How does a protein grip a surface that is partly grease and partly bare backbone? That was the problem posed by our target, a PTS EIIB type-2 domain-containing protein. Its site combined methionine, phenylalanine and isoleucine side chains with a loop rich in glycine and serine. Burying nonpolar groups is generally favorable, but polar groups give up water when they are covered and need partners in return.

The target had this sequence: MLKIGTACGSGLGSSFMVQMNIESVLSDLNVSDVEVEHYDLGGADPNAADIWIVGRDLADSASHLGDVRILNSIIDMDELRELITKLCEEKGLI

The starting design, a helical minibinder of 83 residues, had this one: MSKREKLRWVKERLREIAAKIGDDRGQWARLVIPVIERLEAEEDYEKGDEPTIDILREMLADVSPESVELRRRIREMIAVLEQ

Structure prediction before any mutation:
């Protein structure tokens, strides 16, 4: 099961919003073998997720997390859909 | 106002924004409303207004300084939640 971690902003609100948006995209793609969890970057264990999706504002602080994918705008659902679709193709989930 | 009443009031303000504004400002409102609804439904999320405040602060930071009235409304929503 693939695990995606989200981190953005300085609090948990926006990372939770991104988690919900990812879950919506995954539902639209009929992908169910993915877990999404939101994190505060300061407490994120790199091993908590296989892939990290972070906002542009945190990119420099997230290099230790391993496989990190960057969102330029956390409200751009077209960007998010494209990112998640590519990720699912890479992992053979679609 | 109770926590639930504050969140309901904030949702109504966001619905007005979402209905009137079609660009990024409206998109923020459209995405934040479901977050609030999920926070209201989840009993284990005891800080229901704190995540909403965080999101509204990011919205405020993203909205153009030229959107004076919208920025004032966002600050009002934050202030209500901080009461």
């Amino acid at each position: 099961m693939l695990k995606i971690g989200t981190a953005c902003g300085s609090g948990l609100g926006s990372s939770f919003m991104v988690q919900m948006n990812i879950e919506s995209v995954l539902s639209d793609l009929n992908v169910s073998d993915v877990e999404v969890e939101h994190y505060d970057l300061g407490g994120a264990d790199p091993n908590a997720a296989d892939i990290w999706i972070v906002g542009r504002d945190l990119a420099d602080s997230a290099s230790h997390l391993g496989d990190v994918r960057i969102l330029n705008s956390i409200i751009d659902m077209d960007e998010l859909r494209e990112l998640i679709t590519k990720l699912c193709e890479e992992k053979g989930l679609i | 106002m109770s926590k639930r009443e504050k969140l309901r009031w904030v949702k109504e303000r966001l619905r007005e924004i979402a209905a009137k504004i079609g660009d990024d400002r409206g998109q923020w409102a459209r995405l934040v409303i479901p977050v609030i609804e999920r926070l209201e439904a989840e009993e284990d999320y005891e800080k229901g207004d704190e995540p909403t405040i965080d999101i509204l602060r990011e919205m405020l930071a993203d909205v153009s300084p030229e959107s004076v009235e919208l920025r004032r409304r966002i600050r009002e929503m934050i202030a209500v939640l901080e009461q």

All structures and binding effects here were computed, not measured, and may be mistaken. Each design was made from, and compared with, the best one so far, which I will call the baseline.

## Design 1: Gln27Lys + Trp28Tyr

We began on the binder's second helix, with Gln27Lys + Trp28Tyr. Gln27 lay against the target's Ile75 and hydrogen-bonded to its backbone, while Trp28 touched the target's Met17, Ile74 and Ile75. Predicted affinity was far lower. Lys27 found no lasting partner, Tyr28 reached only Ile75, and hydrogen bonds shifted along the binder's third helix. A looser hold around Ile75 was the likely cause, though the two mutations' shares could not be separated.

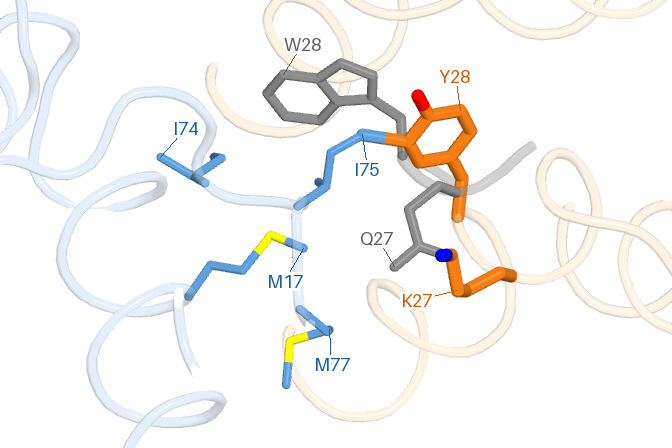
Gln27Lys + Trp28Tyr, with old side chains in gray, new ones in orange, and the target's Met17, Ile74, Ile75 and Met77 in blue. Here and below, any dashes link polar atoms that lie close in one sampled model; the discussion ignores those that don't recur across predictions.

## Design 2: Val32Ala + Glu58Asp

Val32Ala + Glu58Asp shortened two side chains. Val32, on the second helix, only grazed the target's Met17, and Glu58, on the third, hydrogen-bonded to the target's Ser14. By the model, this design was more likely to bind, and it became the baseline.

Ala32 remained marginal. Asp58 kept the Ser14 bond, met the target's Gly9, and bonded to both backbone and side chain of its Ser10. The binder's Leu31 and Asp54 also gained contacts. The shorter acid probably fitted the loop's hydrogen-bond donors better, although Val32Ala may have contributed.

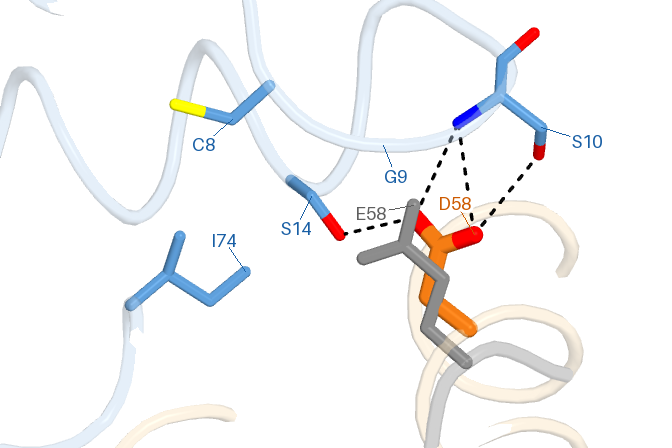
Glu58Asp beside the target's Gly9, Ser10 and Ser14.

## Design 3: Lys47Arg

Lys47Arg exchanged one positive side chain for another at a third-helix position with no stable target contact. Predicted affinity was essentially unchanged, and the baseline stayed. Arginine found no partner either, which presumably explained the indifference.

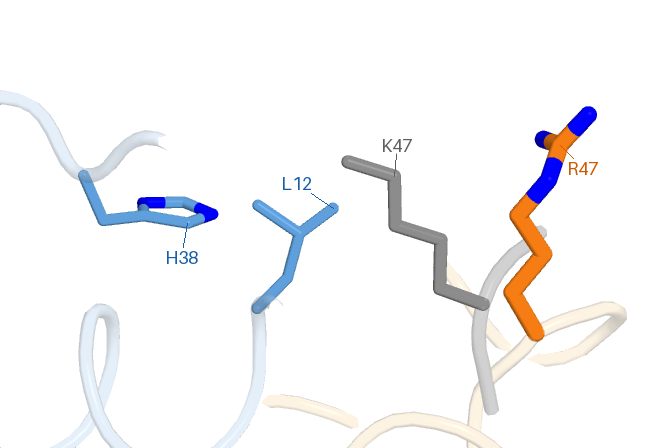
Lys47Arg, shown with the target's Leu12 and His38.

## Design 4: Gln27Ile + Asp58Tyr

Gln27Ile + Asp58Tyr replaced two hydrogen-bonding residues, the first engaged with the target's Ile75 backbone and the second with its Ser10 and Ser14. The pair was predicted to weaken binding greatly. Ile27 scarcely reached Ile75, and Tyr58 leaned on the target's Ser14 and Ile74 without the aspartate's bonds. Lost polar pairing at either position could have been responsible.

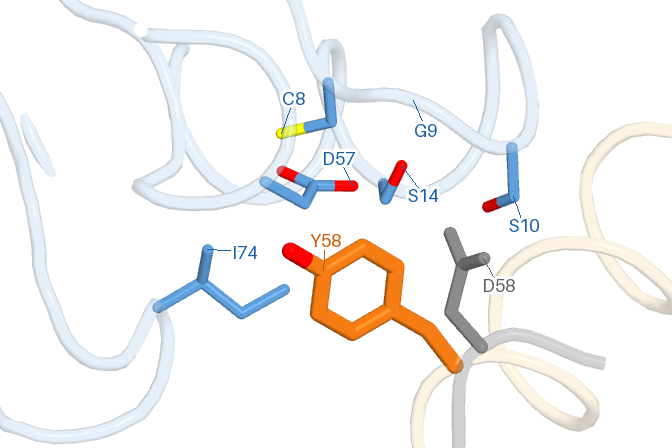
Asp58Tyr among the target's Gly9, Ser10, Ser14 and Ile74.

## Design 5: Gln27Val

Gln27Val changed only the glutamine that touched the target's Ile75 and bonded to its backbone. Predicted affinity fell. Valine still rested against Ile75, but its side chain could form no hydrogen bond, suggesting that nonpolar contact alone did not replace what glutamine supplied.

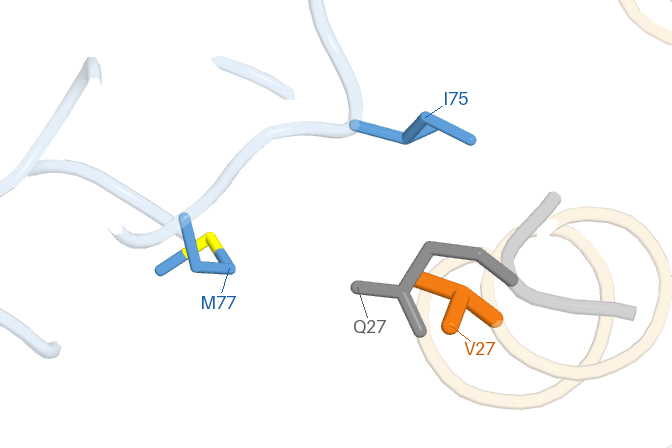
Gln27Val near the target's Ile75 and Met77.

## Design 6: Gln27Tyr

With Gln27Tyr, that same partner of the target's Ile75 became an aromatic ring bearing a hydroxyl. The model rated this design far less likely to bind. It gave no reliable placement for the binder, so new contacts could not be read. Perhaps the rigid ring could not put a polar group where the flexible glutamine had.

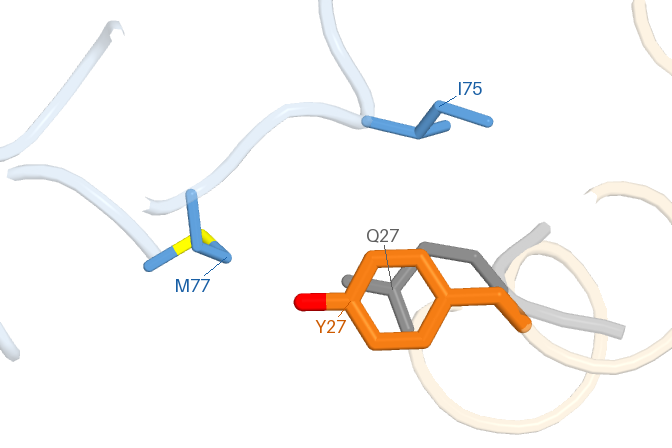
Gln27Tyr, drawn with the target's Ile75 and Met77.

## Design 7: Gln27His + Asp54Phe

Gln27His + Asp54Phe involved both contacting helices. Gln27 held the target's Ile75, while Asp54 touched its Gly11 and hydrogen-bonded to the backbone of its Leu12 and Gly13. Predicted affinity dropped steeply, and the arrangement of the complex was too uncertain to interpret. Losing glutamine might have been enough, but a cost from phenylalanine could not be excluded.

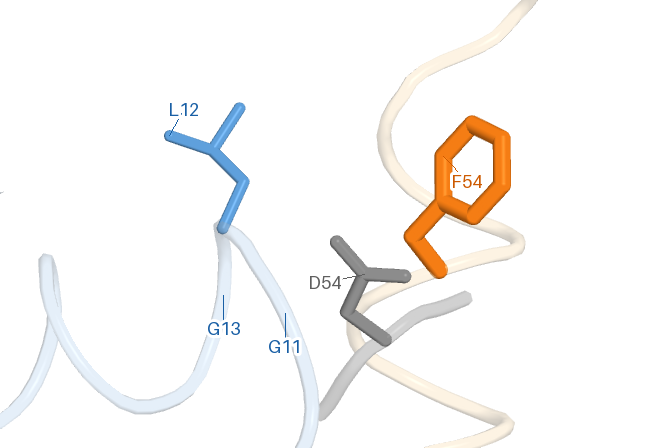
Asp54Phe with the target's Gly11, Leu12 and Gly13.

## Design 8: Ile55Lys

On the third helix, Ile55Lys put a charge where isoleucine had rested on the target's Gly13 and Met17. This mutation was predicted to weaken binding sharply. No trustworthy bound structure emerged, but a plausible reason was the cost of burying lysine's charge on a nonpolar patch.

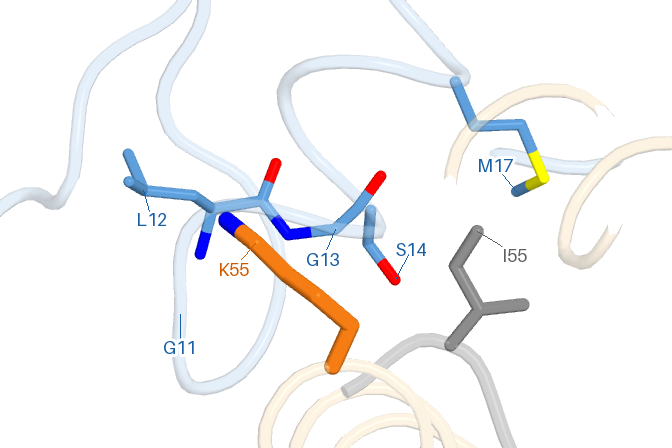
Ile55Lys, laid onto the baseline's pose, with the target's Gly13, Ser14 and Met17.

## Design 9: Leu31Ile

Leu31Ile moved a methyl branch in a second-helix residue that touched the target's Met17, Ile75 and Met77. The design was less likely to bind, by the model. Isoleucine kept all three neighbors, and the only loss was between the binder's Asp54 and the target's Gly11, so the contacts explained little. Branching nearer the backbone may have suited the helix or the local fit less well.

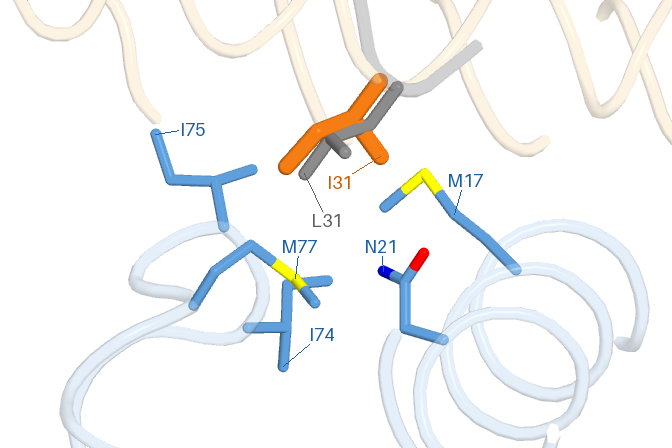
Leu31Ile among the target's Met17, Ile75 and Met77.

## Design 10: Ile55Leu

Ile55Leu made the opposite exchange, over the target's Gly13 and Met17. Predicted affinity hardly moved, and the baseline kept isoleucine. Leucine held both contacts and added the target's Ser14, while the binder's Asp54 lost its hold on the loop. Position 55 apparently accepted either hydrocarbon shape.

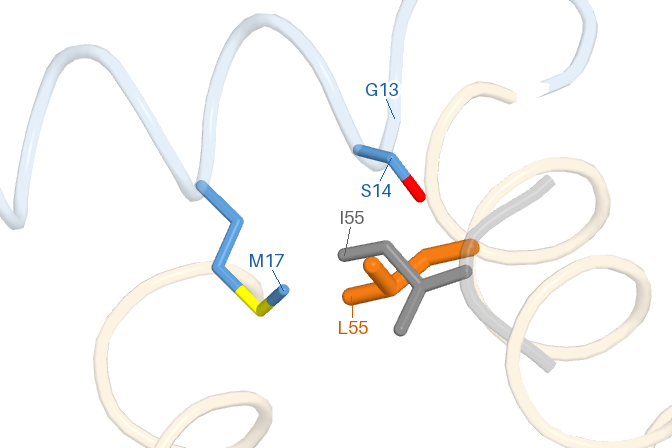
Ile55Leu against the target's Gly13, Ser14 and Met17.

## Design 11: Ile21Tyr

Ile21Tyr altered a binder loop residue that had no persistent contact with the target. Predicted affinity rose, and the mutation joined Val32Ala + Glu58Asp in the baseline. Tyrosine made no such contact either, so the interface offered no explanation. An effect on the binder's own fold was possible, but only a guess.

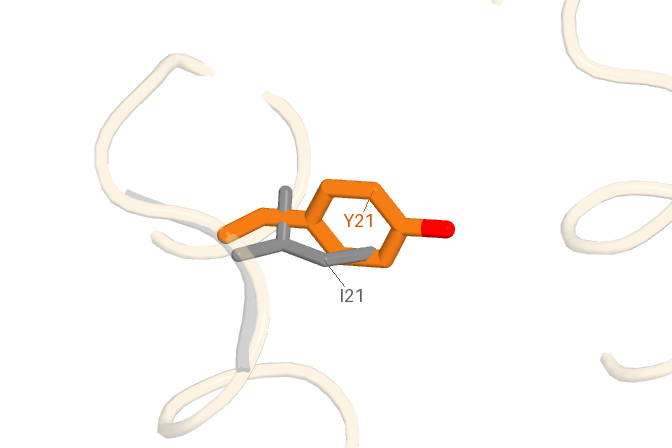
Ile21Tyr, with no target residue near enough to be drawn.

## Design 12: Pro51Tyr

Pro51Tyr replaced a third-helix proline that just brushed the target's Gly13. The mutation was predicted to strengthen binding and was carried forward into the baseline. Tyrosine spread across the target's Leu12, Gly13, Phe16 and His38, and hydrogen-bonded to that histidine. The benefit probably came from covering nonpolar surface that proline had left open, and removing a proline may also have helped the helix.

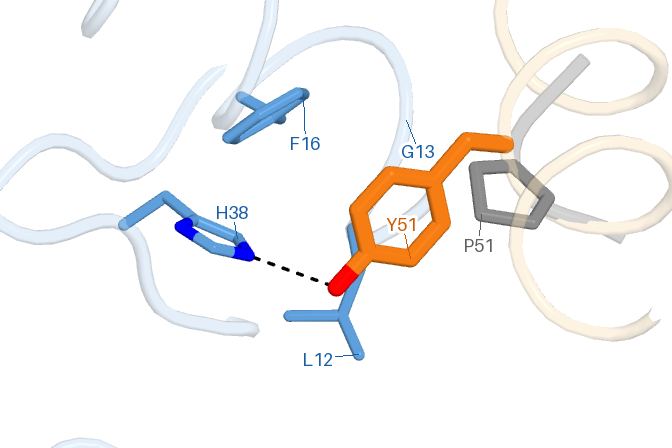
Pro51Tyr beside the target's Leu12, Gly13, Phe16 and His38.

## Design 13: Trp28Tyr

Trp28Tyr now appeared alone, replacing the indole that spanned the target's Met17, Ile74 and Ile75. Predicted affinity was lower, so tryptophan stayed. As in the first design, tyrosine touched only Ile75. Its single ring seemed too small to bridge the target's helix and the neighboring loop.

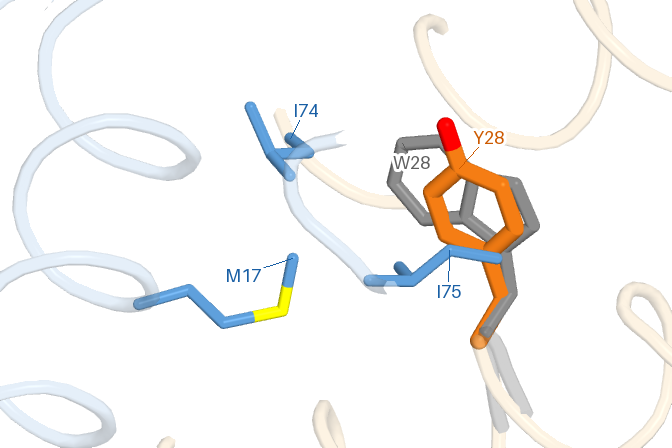
Trp28Tyr with the target's Met17, Ile74 and Ile75.

## Design 14: Asp54Gln

Asp54Gln put a neutral amide in place of the acid that touched the target's Gly11 and Gly13 and bonded to the backbone of its Leu12 and Gly13. By the model, binding was about as likely as before, and the baseline stood. Glutamine lost the packing but preserved both hydrogen bonds, suggesting that a negative charge was unnecessary here.

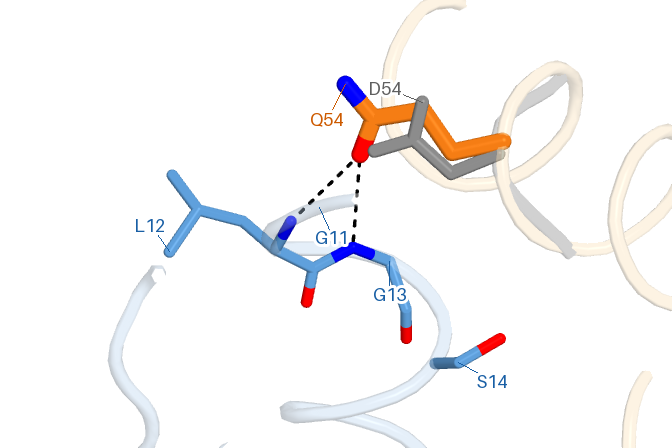
Asp54Gln next to the target's Gly11, Leu12 and Gly13.

## Design 15: Leu39Phe + Asp54Trp

Leu39Phe + Asp54Trp introduced two aromatics. Leu39, on the second helix, touched the target's Phe16, and Asp54 made the backbone bonds just described. Predicted affinity stayed about level, and neither mutation was kept.

Phe39 still met Phe16, while Trp54 lay on the target's Ser10 and Gly11 without those bonds. The salt bridge from the binder's Arg38 to the target's Glu23 also disappeared. New packing may have offset the losses, or the lost interactions may have been worth little.

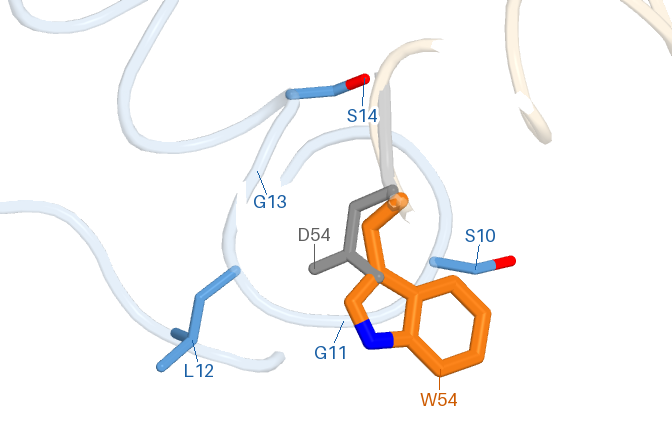
Asp54Trp along the target's Ser10, Gly11, Leu12 and Gly13.

## Design 16: Pro34Gly

Pro34Gly removed a second-helix proline that only skimmed the target's Met20. The predicted effect on binding was negligible, and proline remained. Glycine was equally peripheral, which probably explained the result, although the binder's Leu31 did slip off the target's Met77.

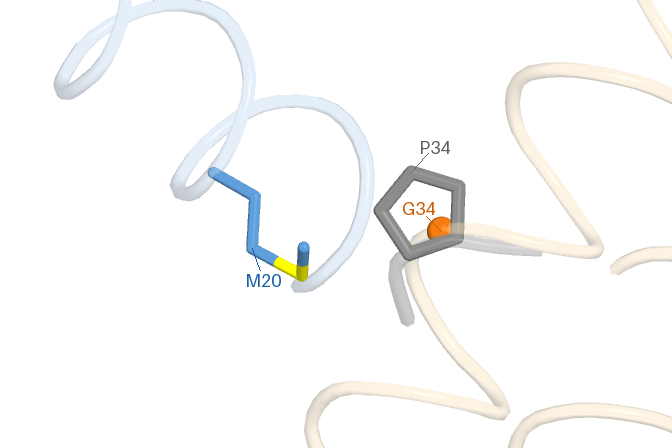
Pro34Gly near the target's Met20.

## Design 17: Asp24Ser

Asp24Ser shortened a second-helix residue that rested on the target's Ile75. The model found the design about equally likely to bind, leaving the baseline in place. Serine hardly reached Ile75, so this contact seemed to matter little while the binder's Gln27, Trp28 and Leu31 still surrounded that residue.

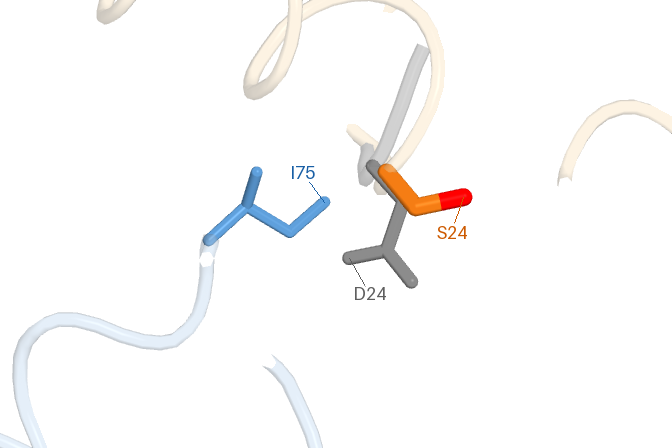
Asp24Ser beside the target's Ile75.

## Design 18: Tyr51Leu

Tyr51Leu replaced the ring that covered the target's Leu12, Gly13 and Phe16 and bonded to its His38. Predicted affinity was much the same, and tyrosine was retained. Leucine kept the first three contacts and lost His38 entirely. That suggested that the hydrogen bond had added little to the advantage over proline.

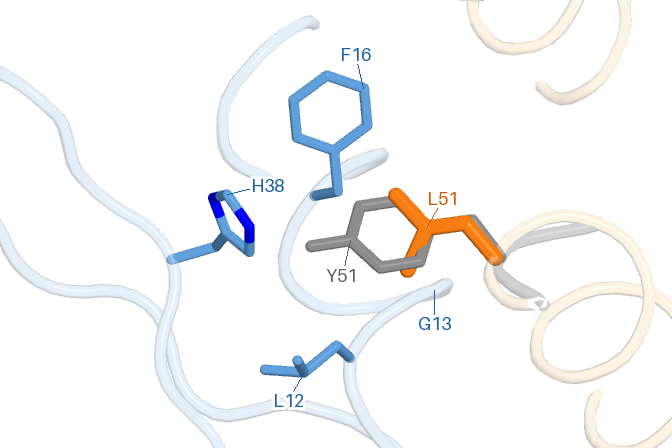
Tyr51Leu with the target's Leu12, Gly13, Phe16 and His38.

## Design 19: Arg38Leu

Arg38Leu changed a second-helix arginine that lay across the target's Phe16 and Met20 and formed a salt bridge with its Glu23. Binding was predicted to be roughly unaffected, and the baseline held. Leucine kept both nonpolar contacts without the bridge, while the binder's Leu39 lost touch with Phe16. Arginine's hydrocarbon stem may have been its useful part, since salt bridges exposed to water often contribute little.

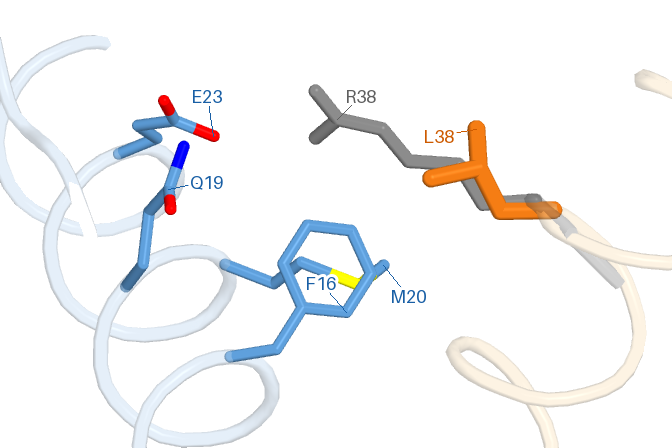
Arg38Leu facing the target's Phe16, Met20 and Glu23.

## What the predictions favored

The best design overall was design 12, which carried Ile21Tyr + Val32Ala + Pro51Tyr + Glu58Asp. Its predicted affinity was far higher than that of the start, and its interface was modelled with confidence.

Its sequence was: MSKREKLRWVKERLREIAAKYGDDRGQWARLAIPVIERLEAEEDYEKGDEYTIDILRDMLADVSPESVELRRRIREMIAVLEQ

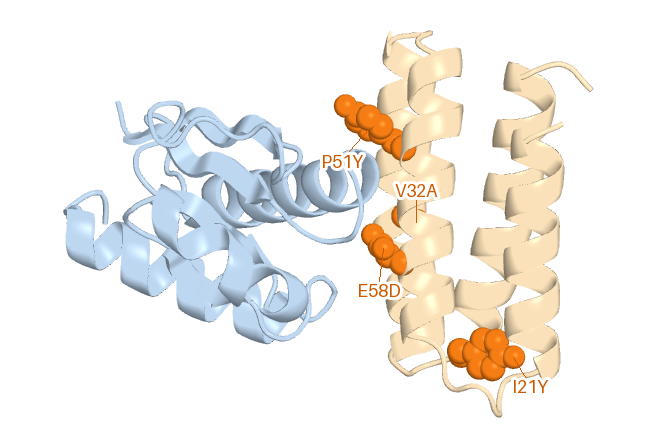
The whole final complex, with the target in pale blue, the binder in pale orange, and side chains that differ from the start as orange spheres.

So what did this target want from a binder? On the binder's second helix, the predictions favored a close fit around the target's Ile75 and Met17: glutamine at 27 to bond to the Ile75 backbone, tryptophan at 28 to span helix and loop, and leucine at 31. Farther along, the binder's Val35, Arg38 and Leu39 together covered the target's Phe16 and Met20, where nonpolar contact seemed to count for more than charge.

On the third helix, they favored a substantial hydrophobic side chain at 51, tyrosine or leucine, over the target's Leu12 and Phe16, and isoleucine or leucine at 55. Aspartate at 58 appeared to suit the target's Ser10 and Ser14, although that position was never changed alone. Tyrosine at 21 was preferred for reasons the contacts did not reveal, and binder positions 24, 34, 38, 39, 47 and 54 each tolerated at least one replacement.

The predictions argued against replacing Gln27, shrinking Trp28 to tyrosine, moving the branch of Leu31, leaving proline at 51 or putting lysine at 55. What they favored was well-fitted nonpolar side chains over the target's greasy surface, with a few precisely placed polar groups to meet its loops.